# Fitting a minibinder to an acidic, greasy face of acyl carrier protein

This site on an acyl carrier protein from Eubacteriales posed a mixed chemical problem. An exposed phenylalanine and methionines lay beside a rim of mostly acidic side chains, so a binder had to cover nonpolar surface without burying charges unpaired.

Target sequence: MVELERVQQLLAMASPKEIEEITPEKHLISDLEMDSFGLMEVVMAFEDEFGVEIPDRDLRLLDTVEDVLIYLEDKTGTQHMPARVF

Starting minibinder, 92 residues: SPARRARKRRLVEDMREIAERAEIAPGGGAILNEEDVDVLADYAVEELRDDFGDDVTDADVDSEVDSYGWVMNLTPASVERVRARVREKLAQ

This is the structural model for those sequences.
């Protein structure tokens, strides 16, 4: 489960904005004032935190905080599917 | 994997260093020298082979190289030079 709070904490490390301003509708670059290198750094932190791989070619999919949440939910669901009934 | 993560960290470090010292075109955008084109192409080839093995398509190459161009604000000419070098290396 990808919780907003976990994502907010990591994004706050690469944004000058307070964690309370890091809401789902905010754009990572224009609203949260990240640059592309800051995005790459935080993506590596997401990989470590959630145990996923995020190819560099996917960076442009990560426009808003909500995009990050959806992306991470998809990645964690496809990489660690339980062996139980599906 | 630990090895893939270490490679990604080195890639980000190299991208920052290259972009920091790169010549900037009059209209904006970083211009790569030949050594830097080769370095970036090596990273792209390794990532593409890890993800797709022998099944790397032109679209996969374009997607990877375009992401580098976006991250580093490369001129279109520099992006094309990296793309060409990636295709050359994959053909070997």
């Amino acid at each position: 489960m990808v919780e907003l709070e976990r994502v907010q904490q990591l994004l706050a490390m690469a944004s000058p904005k307070e964690i309370e301003e890091i809401t789902p509708e905010k754009h990572l670059i224009s609203d949260l004032e990240m640059d592309s290198f800051g995005l790459m750094e935080v993506v590596m932190a997401f990989e470590d935190e959630f145990g996923v791989e995020i190819p560099d070619r996917d960076l442009r999919l990560l426009d808003t905080v909500e995009d990050v949440l959806i992306y991470l939910e998809d990645k964690t669901g496809t990489q660690h599917m339980p062996a139980r009934v599906f | 994997s630990p090895a893939r993560r270490a490679r990604k960290r080195r890639l980000v470090e190299d991208m920052r260093e290259i972009a920091e010292r790169a010549e900037i075109a009059p209209g904006g955008g970083a211009i790569l020298n030949e050594e830097d084109v080769d370095v970036l192409a090596d990273y792209a080839v390794e990532e593409l082979r890890d993800d797709f093995g022998d099944d790397v398509t032109d679209a996969d190459v374009d997607s990877e190289v375009d992401s580098y161009g976006w991250v580093m604000n490369l001129t279109p000419a520099s992006v094309e030079r990296v793309r060409a070098r990636v295709r050359e290396k994959l053909a070997q």

The binder's first helix lay across target Phe37, Met40 and Met44, with its basic residues reaching toward nearby carboxylates. Its second and third helices met target Arg57, and the third also touched target Asp56 and the surface around Ser36. All structures, and every gain, loss or neutral effect, were estimated by computation rather than measured.

## The methionine patch and its charged rim

Candidate 1 carried V12K and ranked about level with the starting design. In the first helix, binder Val12 had rested on target Met40 and Met44, whereas lysine lay against Met40 and Glu41. Binder Arg16 lost its salt bridge to target Glu41, while binder Arg5 gained one to target Glu47. These exchanges may have cancelled out, and the mutation was not kept.

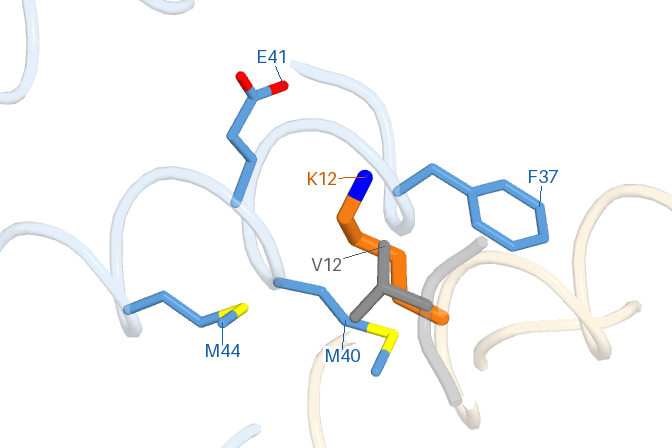
V12K beside target Phe37, Met40, Glu41 and Met44, with the old side chain in gray, the new one in orange and target residues in blue. These views use one predicted model apiece and draw its polar contacts as dashes; only those that persist from model to model count as bonds in the text.

Candidate 2 combined D51S and S63A, which were predicted to stabilize the complex. In the second helix, binder Asp51 had paired with target Arg57 but sat close to the like charge of target Glu53. Serine hydrogen-bonded to Arg57 without that repulsion, and binder Glu47 gained a salt bridge to the arginine. In the third helix, Ala63 touched it as serine had. Charge relief was a plausible cause, though neither mutation was tested alone. This became the running best.

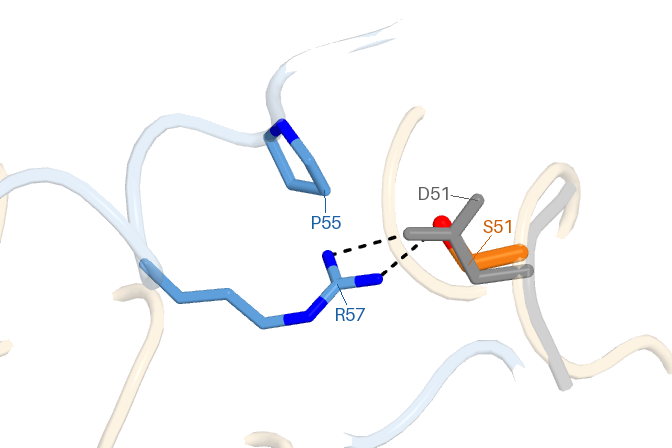
D51S with target Pro55 and Arg57.

Candidate 3, with R4N and M15V in the first helix, had a far lower predicted affinity than the running best. Binder Arg4 had formed salt bridges to target Glu47 and Glu53, but asparagine offered only a hydrogen bond to Glu53. Binder Met15 had spanned target Phe37 and Met40, while valine reached only Phe37. Either shortening could have been costly.

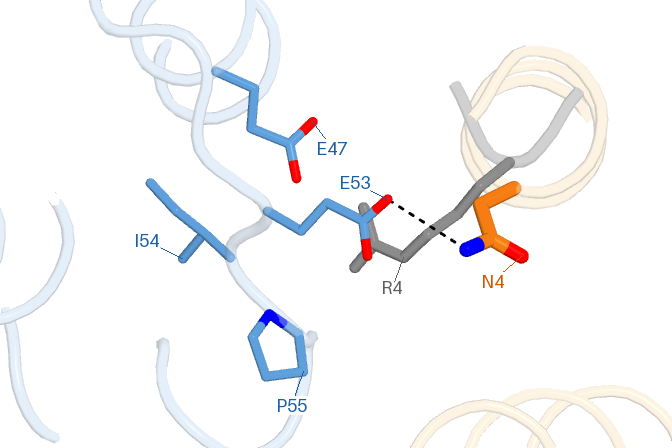
R4N near target Glu47, Glu53, Ile54 and Pro55.

Candidate 4 introduced R5K, K8W and R16Y along the first helix and was expected to be a much weaker binder. Binder Lys8 had linked target Glu47, Asp56 and the backbone of Ile54. Tryptophan spread over target Met40, Val43, Met44 and neighbouring residues but made none of those polar bonds. Binder Lys5 preserved a salt bridge to target Asp48, and Tyr16 replaced the one to target Glu41 with a hydrogen bond. Broader packing apparently did not repay the combined losses.

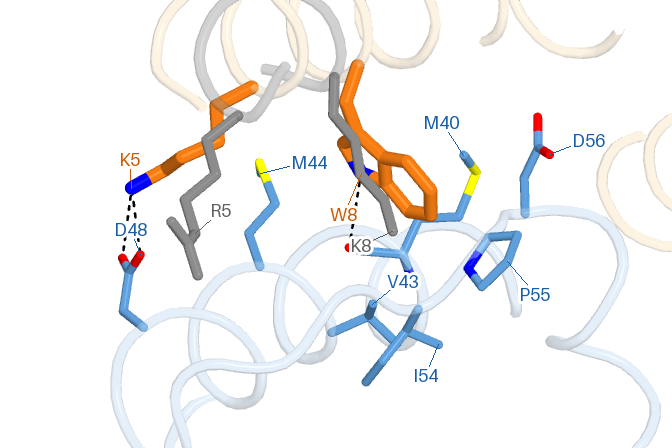
K8W and R5K among target Met40, Val43, Met44, Asp48 and Asp56.

## A binder loop and the central patch

Candidate 5 made the loop mutation D55W, which was predicted to destabilize the complex. Binder Asp55 had held target Arg84 through a salt bridge and a backbone hydrogen bond. Tryptophan found no lasting partner, suggesting that a useful peripheral charge pair had been given up for nothing.

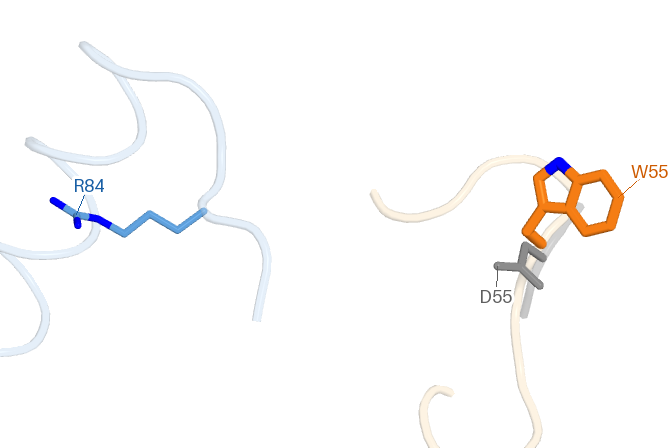
D55W beside target Arg84.

Candidate 6, V12R, ranked lower than the running best. Binder Val12 had sat against target Met40, whereas arginine only grazed Phe37, Glu41 and Met44. Binder Lys8 also lost its contacts with target Met44 and Asp56. Because lysine had been tolerated at position 12 in the starting design, poor fit seemed a likelier cause than positive charge alone.

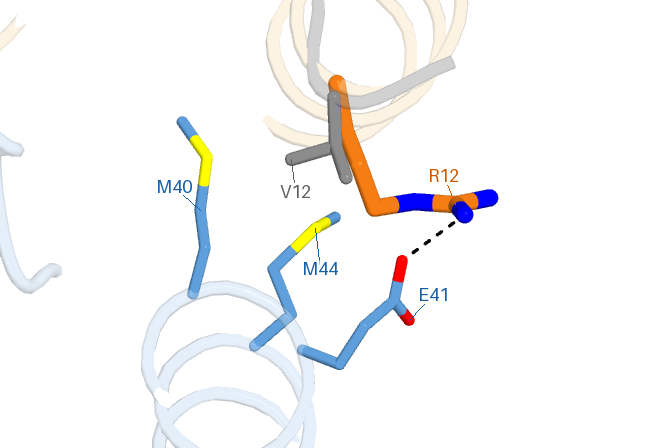
V12R with target Met40, Glu41 and Met44.

## Around target Asp56 and Arg57

Candidate 7 carried E64D in the third helix, and predicted affinity was essentially unchanged. Binder Glu64 had formed a salt bridge with target Arg57 while lying near the like-charged Asp56. Aspartate gave up both and hydrogen-bonded to the arginine's backbone. Binder Glu47 also lost its bridge to Arg57 and approached target Pro55 and Asp56. The changes appeared to balance, and Glu64 was retained.

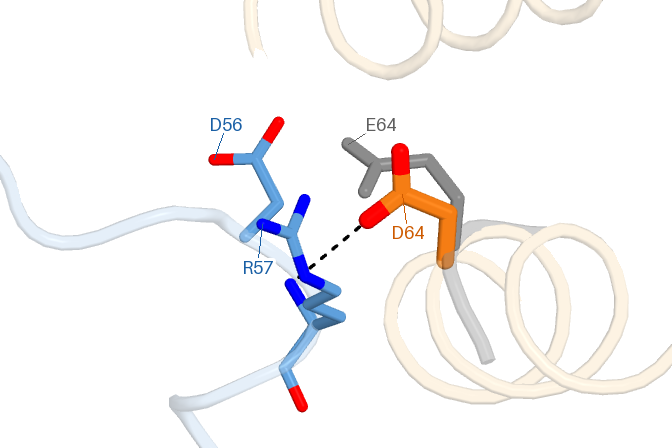
E64D beside target Asp56 and Arg57.

Candidate 8 introduced S67H, which was predicted to destabilize the complex greatly. Binder Ser67, in the third helix, had touched target Asp56. Histidine reached target Leu59 as well, but binder Tyr68 lost its contact with Asp56. The ring may have crowded a tight space, although these modest shifts did not fully explain so large a drop.

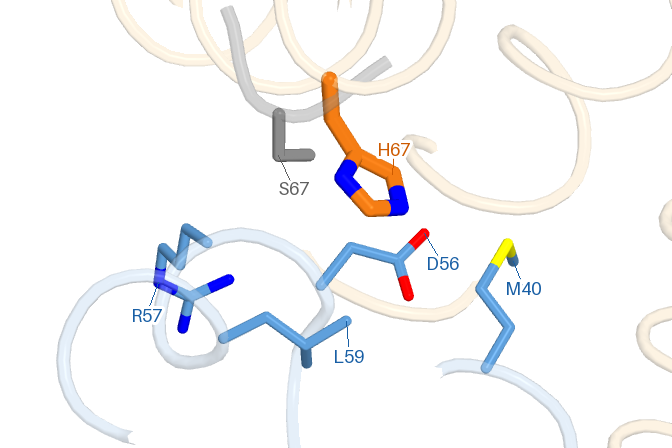
S67H among target Met40, Asp56, Arg57 and Leu59.

Candidate 9 combined R16D, D55L and S67E and ranked far lower. No reliable bound arrangement emerged, so its new contacts were unknown. Previously, binder Arg16 had met target Phe37 and Glu41, binder Asp55 had paired with target Arg84, and binder Ser67 had touched target Asp56. Placing carboxylates near acidic residues while removing the loop's charge could have hurt in several ways.

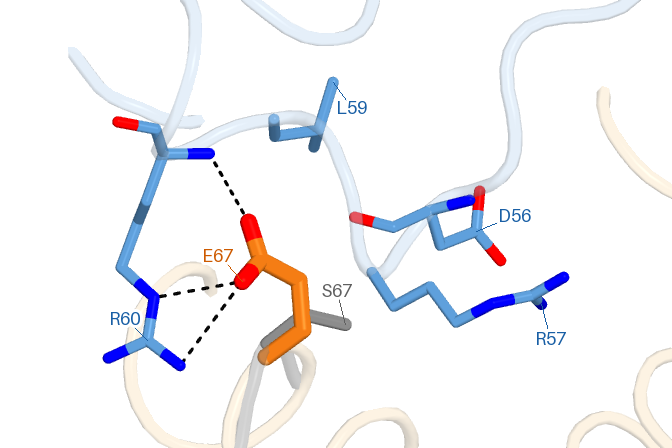
S67E with target Asp56, Arg57, Leu59 and Arg60.

## Along the first helix and across to Arg57

With R9P, candidate 10 was expected to be a stronger binder. Proline lay against target Met44 as binder Arg9 had, and binder Lys8 lost its salt bridge to target Glu47. The contacts did not explain the gain, particularly since proline usually strains a helix. Pro9 joined Ser51 and Ala63 in the running best.

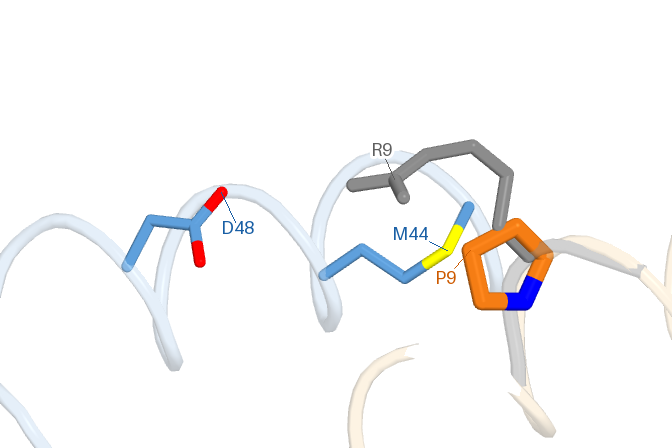
R9P near target Met44 and Asp48.

For candidate 11, carrying R16H, E47S and M72Y, predicted affinity was much lower. Binder His16 stayed on target Phe37 without arginine's salt bridge to Glu41, and binder Ser47 could not maintain the bridge to target Arg57. In the third helix, Tyr72 met Phe37 more fully than methionine had. Binder Lys8 gained contacts while Ser1 and Arg4 lost some, leaving no single identifiable cause.

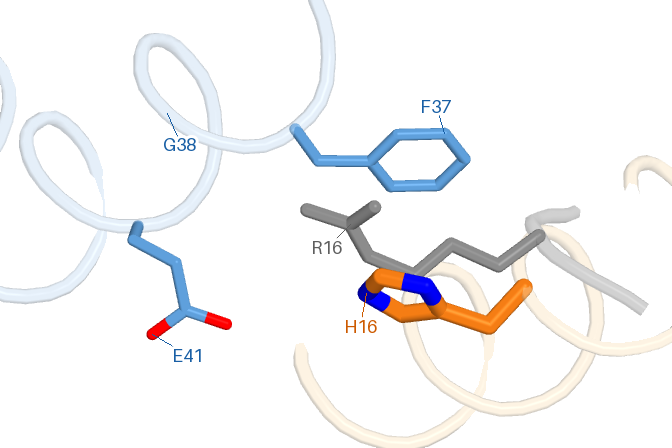
R16H beside target Phe37, Gly38 and Glu41.

Candidate 12 brought together K8A, D60E and E64N and ranked lower. Binder Ala8 still touched target Met44 but lacked lysine's bonds to Asp56 and the Ile54 backbone. In the third helix, Glu60 lost aspartate's salt bridge to target Arg84, and Asn64 touched target Arg57 without a charge pair. Binder Arg4 picked up a bridge to target Asp56, which may have cushioned these losses.

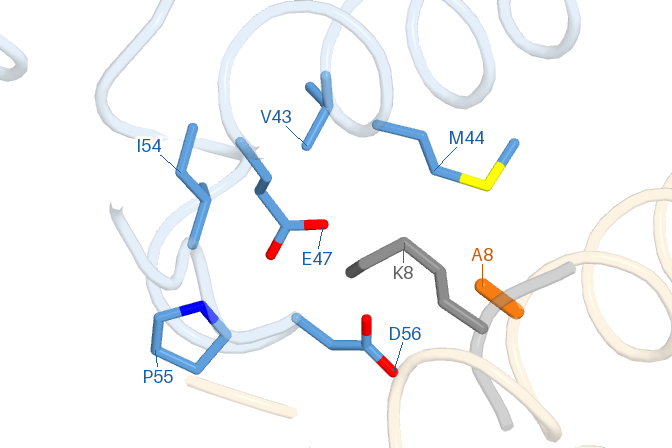
K8A among target Met44, Glu47, Ile54 and Asp56.

Candidate 13, with R16F, E64W and V71Q, was expected to bind far more weakly. It could not be placed on the target with confidence. The mutations removed the binder charges that had paired with target Glu41 and Arg57. They also put a polar amide where binder Val71 had nestled against target Ser36, Phe37 and Met40. Any of these changes might have contributed.

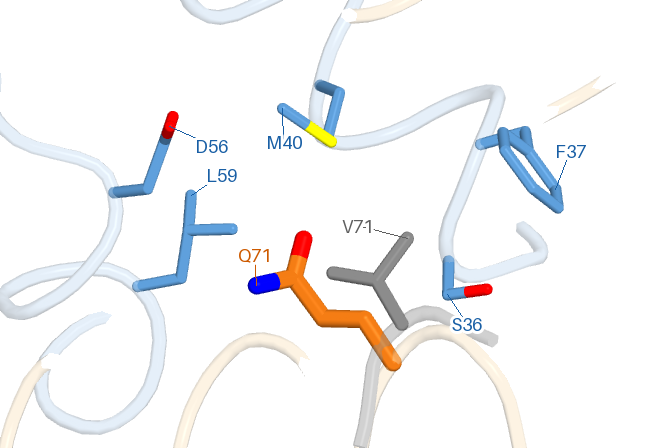
V71Q laid onto the earlier design's pose, with target Ser36, Phe37, Met40, Asp56 and Leu59.

Candidate 14 applied S51D and A63S, restoring the starting residues, and the pair was predicted to destabilize the complex. Binder Asp51 regained its salt bridge to target Arg57, and binder Ser63 added a hydrogen bond to target Arg60. However, the bridges from binder Glu47 to target Arg57 and from binder Arg4 to target Glu47 disappeared. The result agreed with candidate 2 and suggested that the binder's acids competed for one arginine.

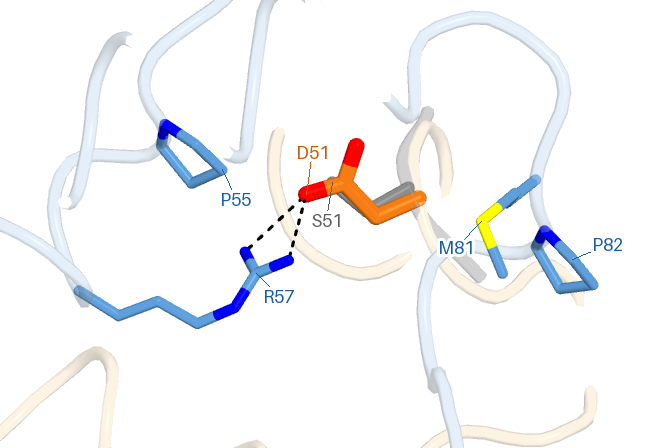
S51D with target Pro55, Arg57, Met81 and Pro82.

Candidate 15 carried only K8T and ranked far lower. Threonine kept the contact with target Met44 but lost those with Glu47, Asp56 and the Ile54 backbone. This isolated change suggested that binder Lys8 mattered for its long reach and charged tip, a combination that tryptophan and alanine had also lacked.

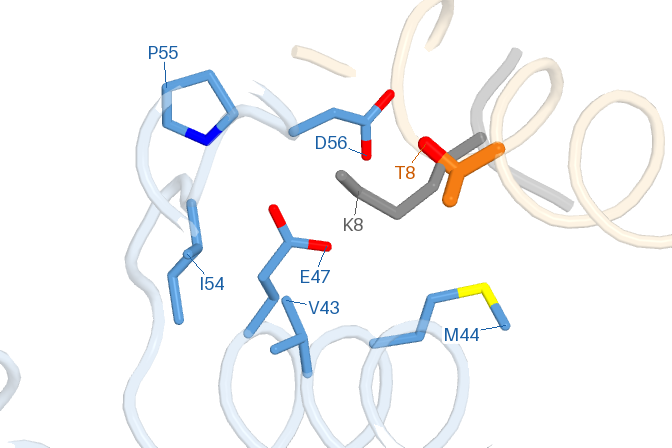
K8T near target Met44, Glu47, Ile54 and Asp56.

## Around target Phe37

Candidate 16 paired R16Y with A59Y, and predicted affinity was far lower. Binder Tyr16 remained against target Phe37 but lost arginine's salt bridge to Glu41. Binder position 59, in the third helix, made no persistent target contact before or after. The lost bridge was the visible difference, but an effect of Tyr59 on the binder's own fold could not be excluded.

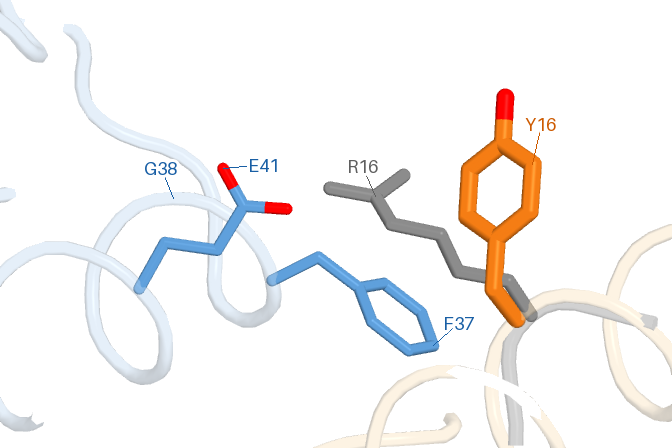
R16Y with target Phe37, Gly38 and Glu41.

Candidate 17 combined V12F, S67A and R83K and was expected to be a stronger binder. Where binder Val12 had touched only target Met40, phenylalanine covered Phe37, Met40, Glu41 and Met44, and binder Leu11 also reached Met40. Binder Ala67 stayed against target Asp56, while position 83 in the fourth helix still had no regular target partner. Binder Arg16 lost its bridge to target Glu41, and Val71 its packing against target Ser36. Fuller coverage of the nonpolar patch was a likely explanation, though Phe12 was never tested alone. All three mutations entered the running best.

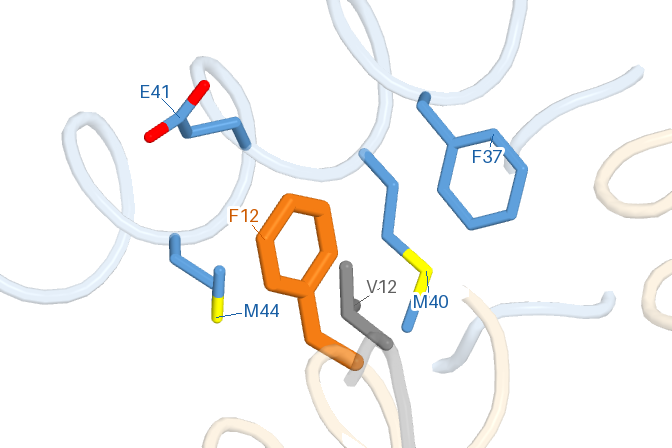
V12F among target Phe37, Met40, Glu41 and Met44.

## The whole interface

Candidate 17 was the overall best. It carried R9P, V12F, D51S, S63A, S67A and R83K, ranked far higher than the start, and had a confidently predicted interface.

Final sequence: SPARRARKPRLFEDMREIAERAEIAPGGGAILNEEDVDVLADYAVEELRDSFGDDVTDADVDAEVDAYGWVMNLTPASVERVKARVREKLAQ

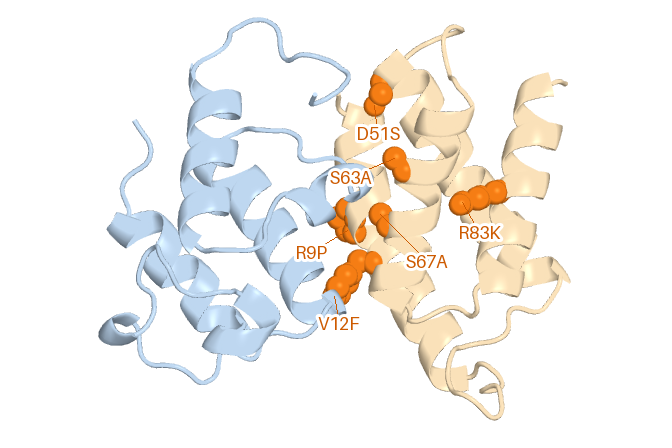
The final complex, with the target in pale blue, the binder in pale orange and side chains that differ from the start as orange spheres.

The predictions favored a broad nonpolar cover over target Phe37, Met40 and Met44, supplied by binder Pro9, Leu11, Phe12, Met15, Ala19 and Val71, with Trp70 on neighbouring target Ile29 and Leu39. At the acidic rim they favored long, basic binder side chains, most clearly Lys8 and less certainly Arg4. Every candidate replacing binder Arg16 fared badly, but each carried other mutations, and the best design did without its salt bridge.

Around target Arg57, the preferred binder combination was small, neutral Ser51 and Ala63, with Glu47 and Glu64 providing charge pairs, although aspartate served about equally at 64. The predictions also favored a small side chain at binder position 67 and keeping Asp55 in the loop. They argued against shortening or neutralizing Lys8, placing arginine at 12, adding bulk at 67, and crowding extra carboxylates against the target's own.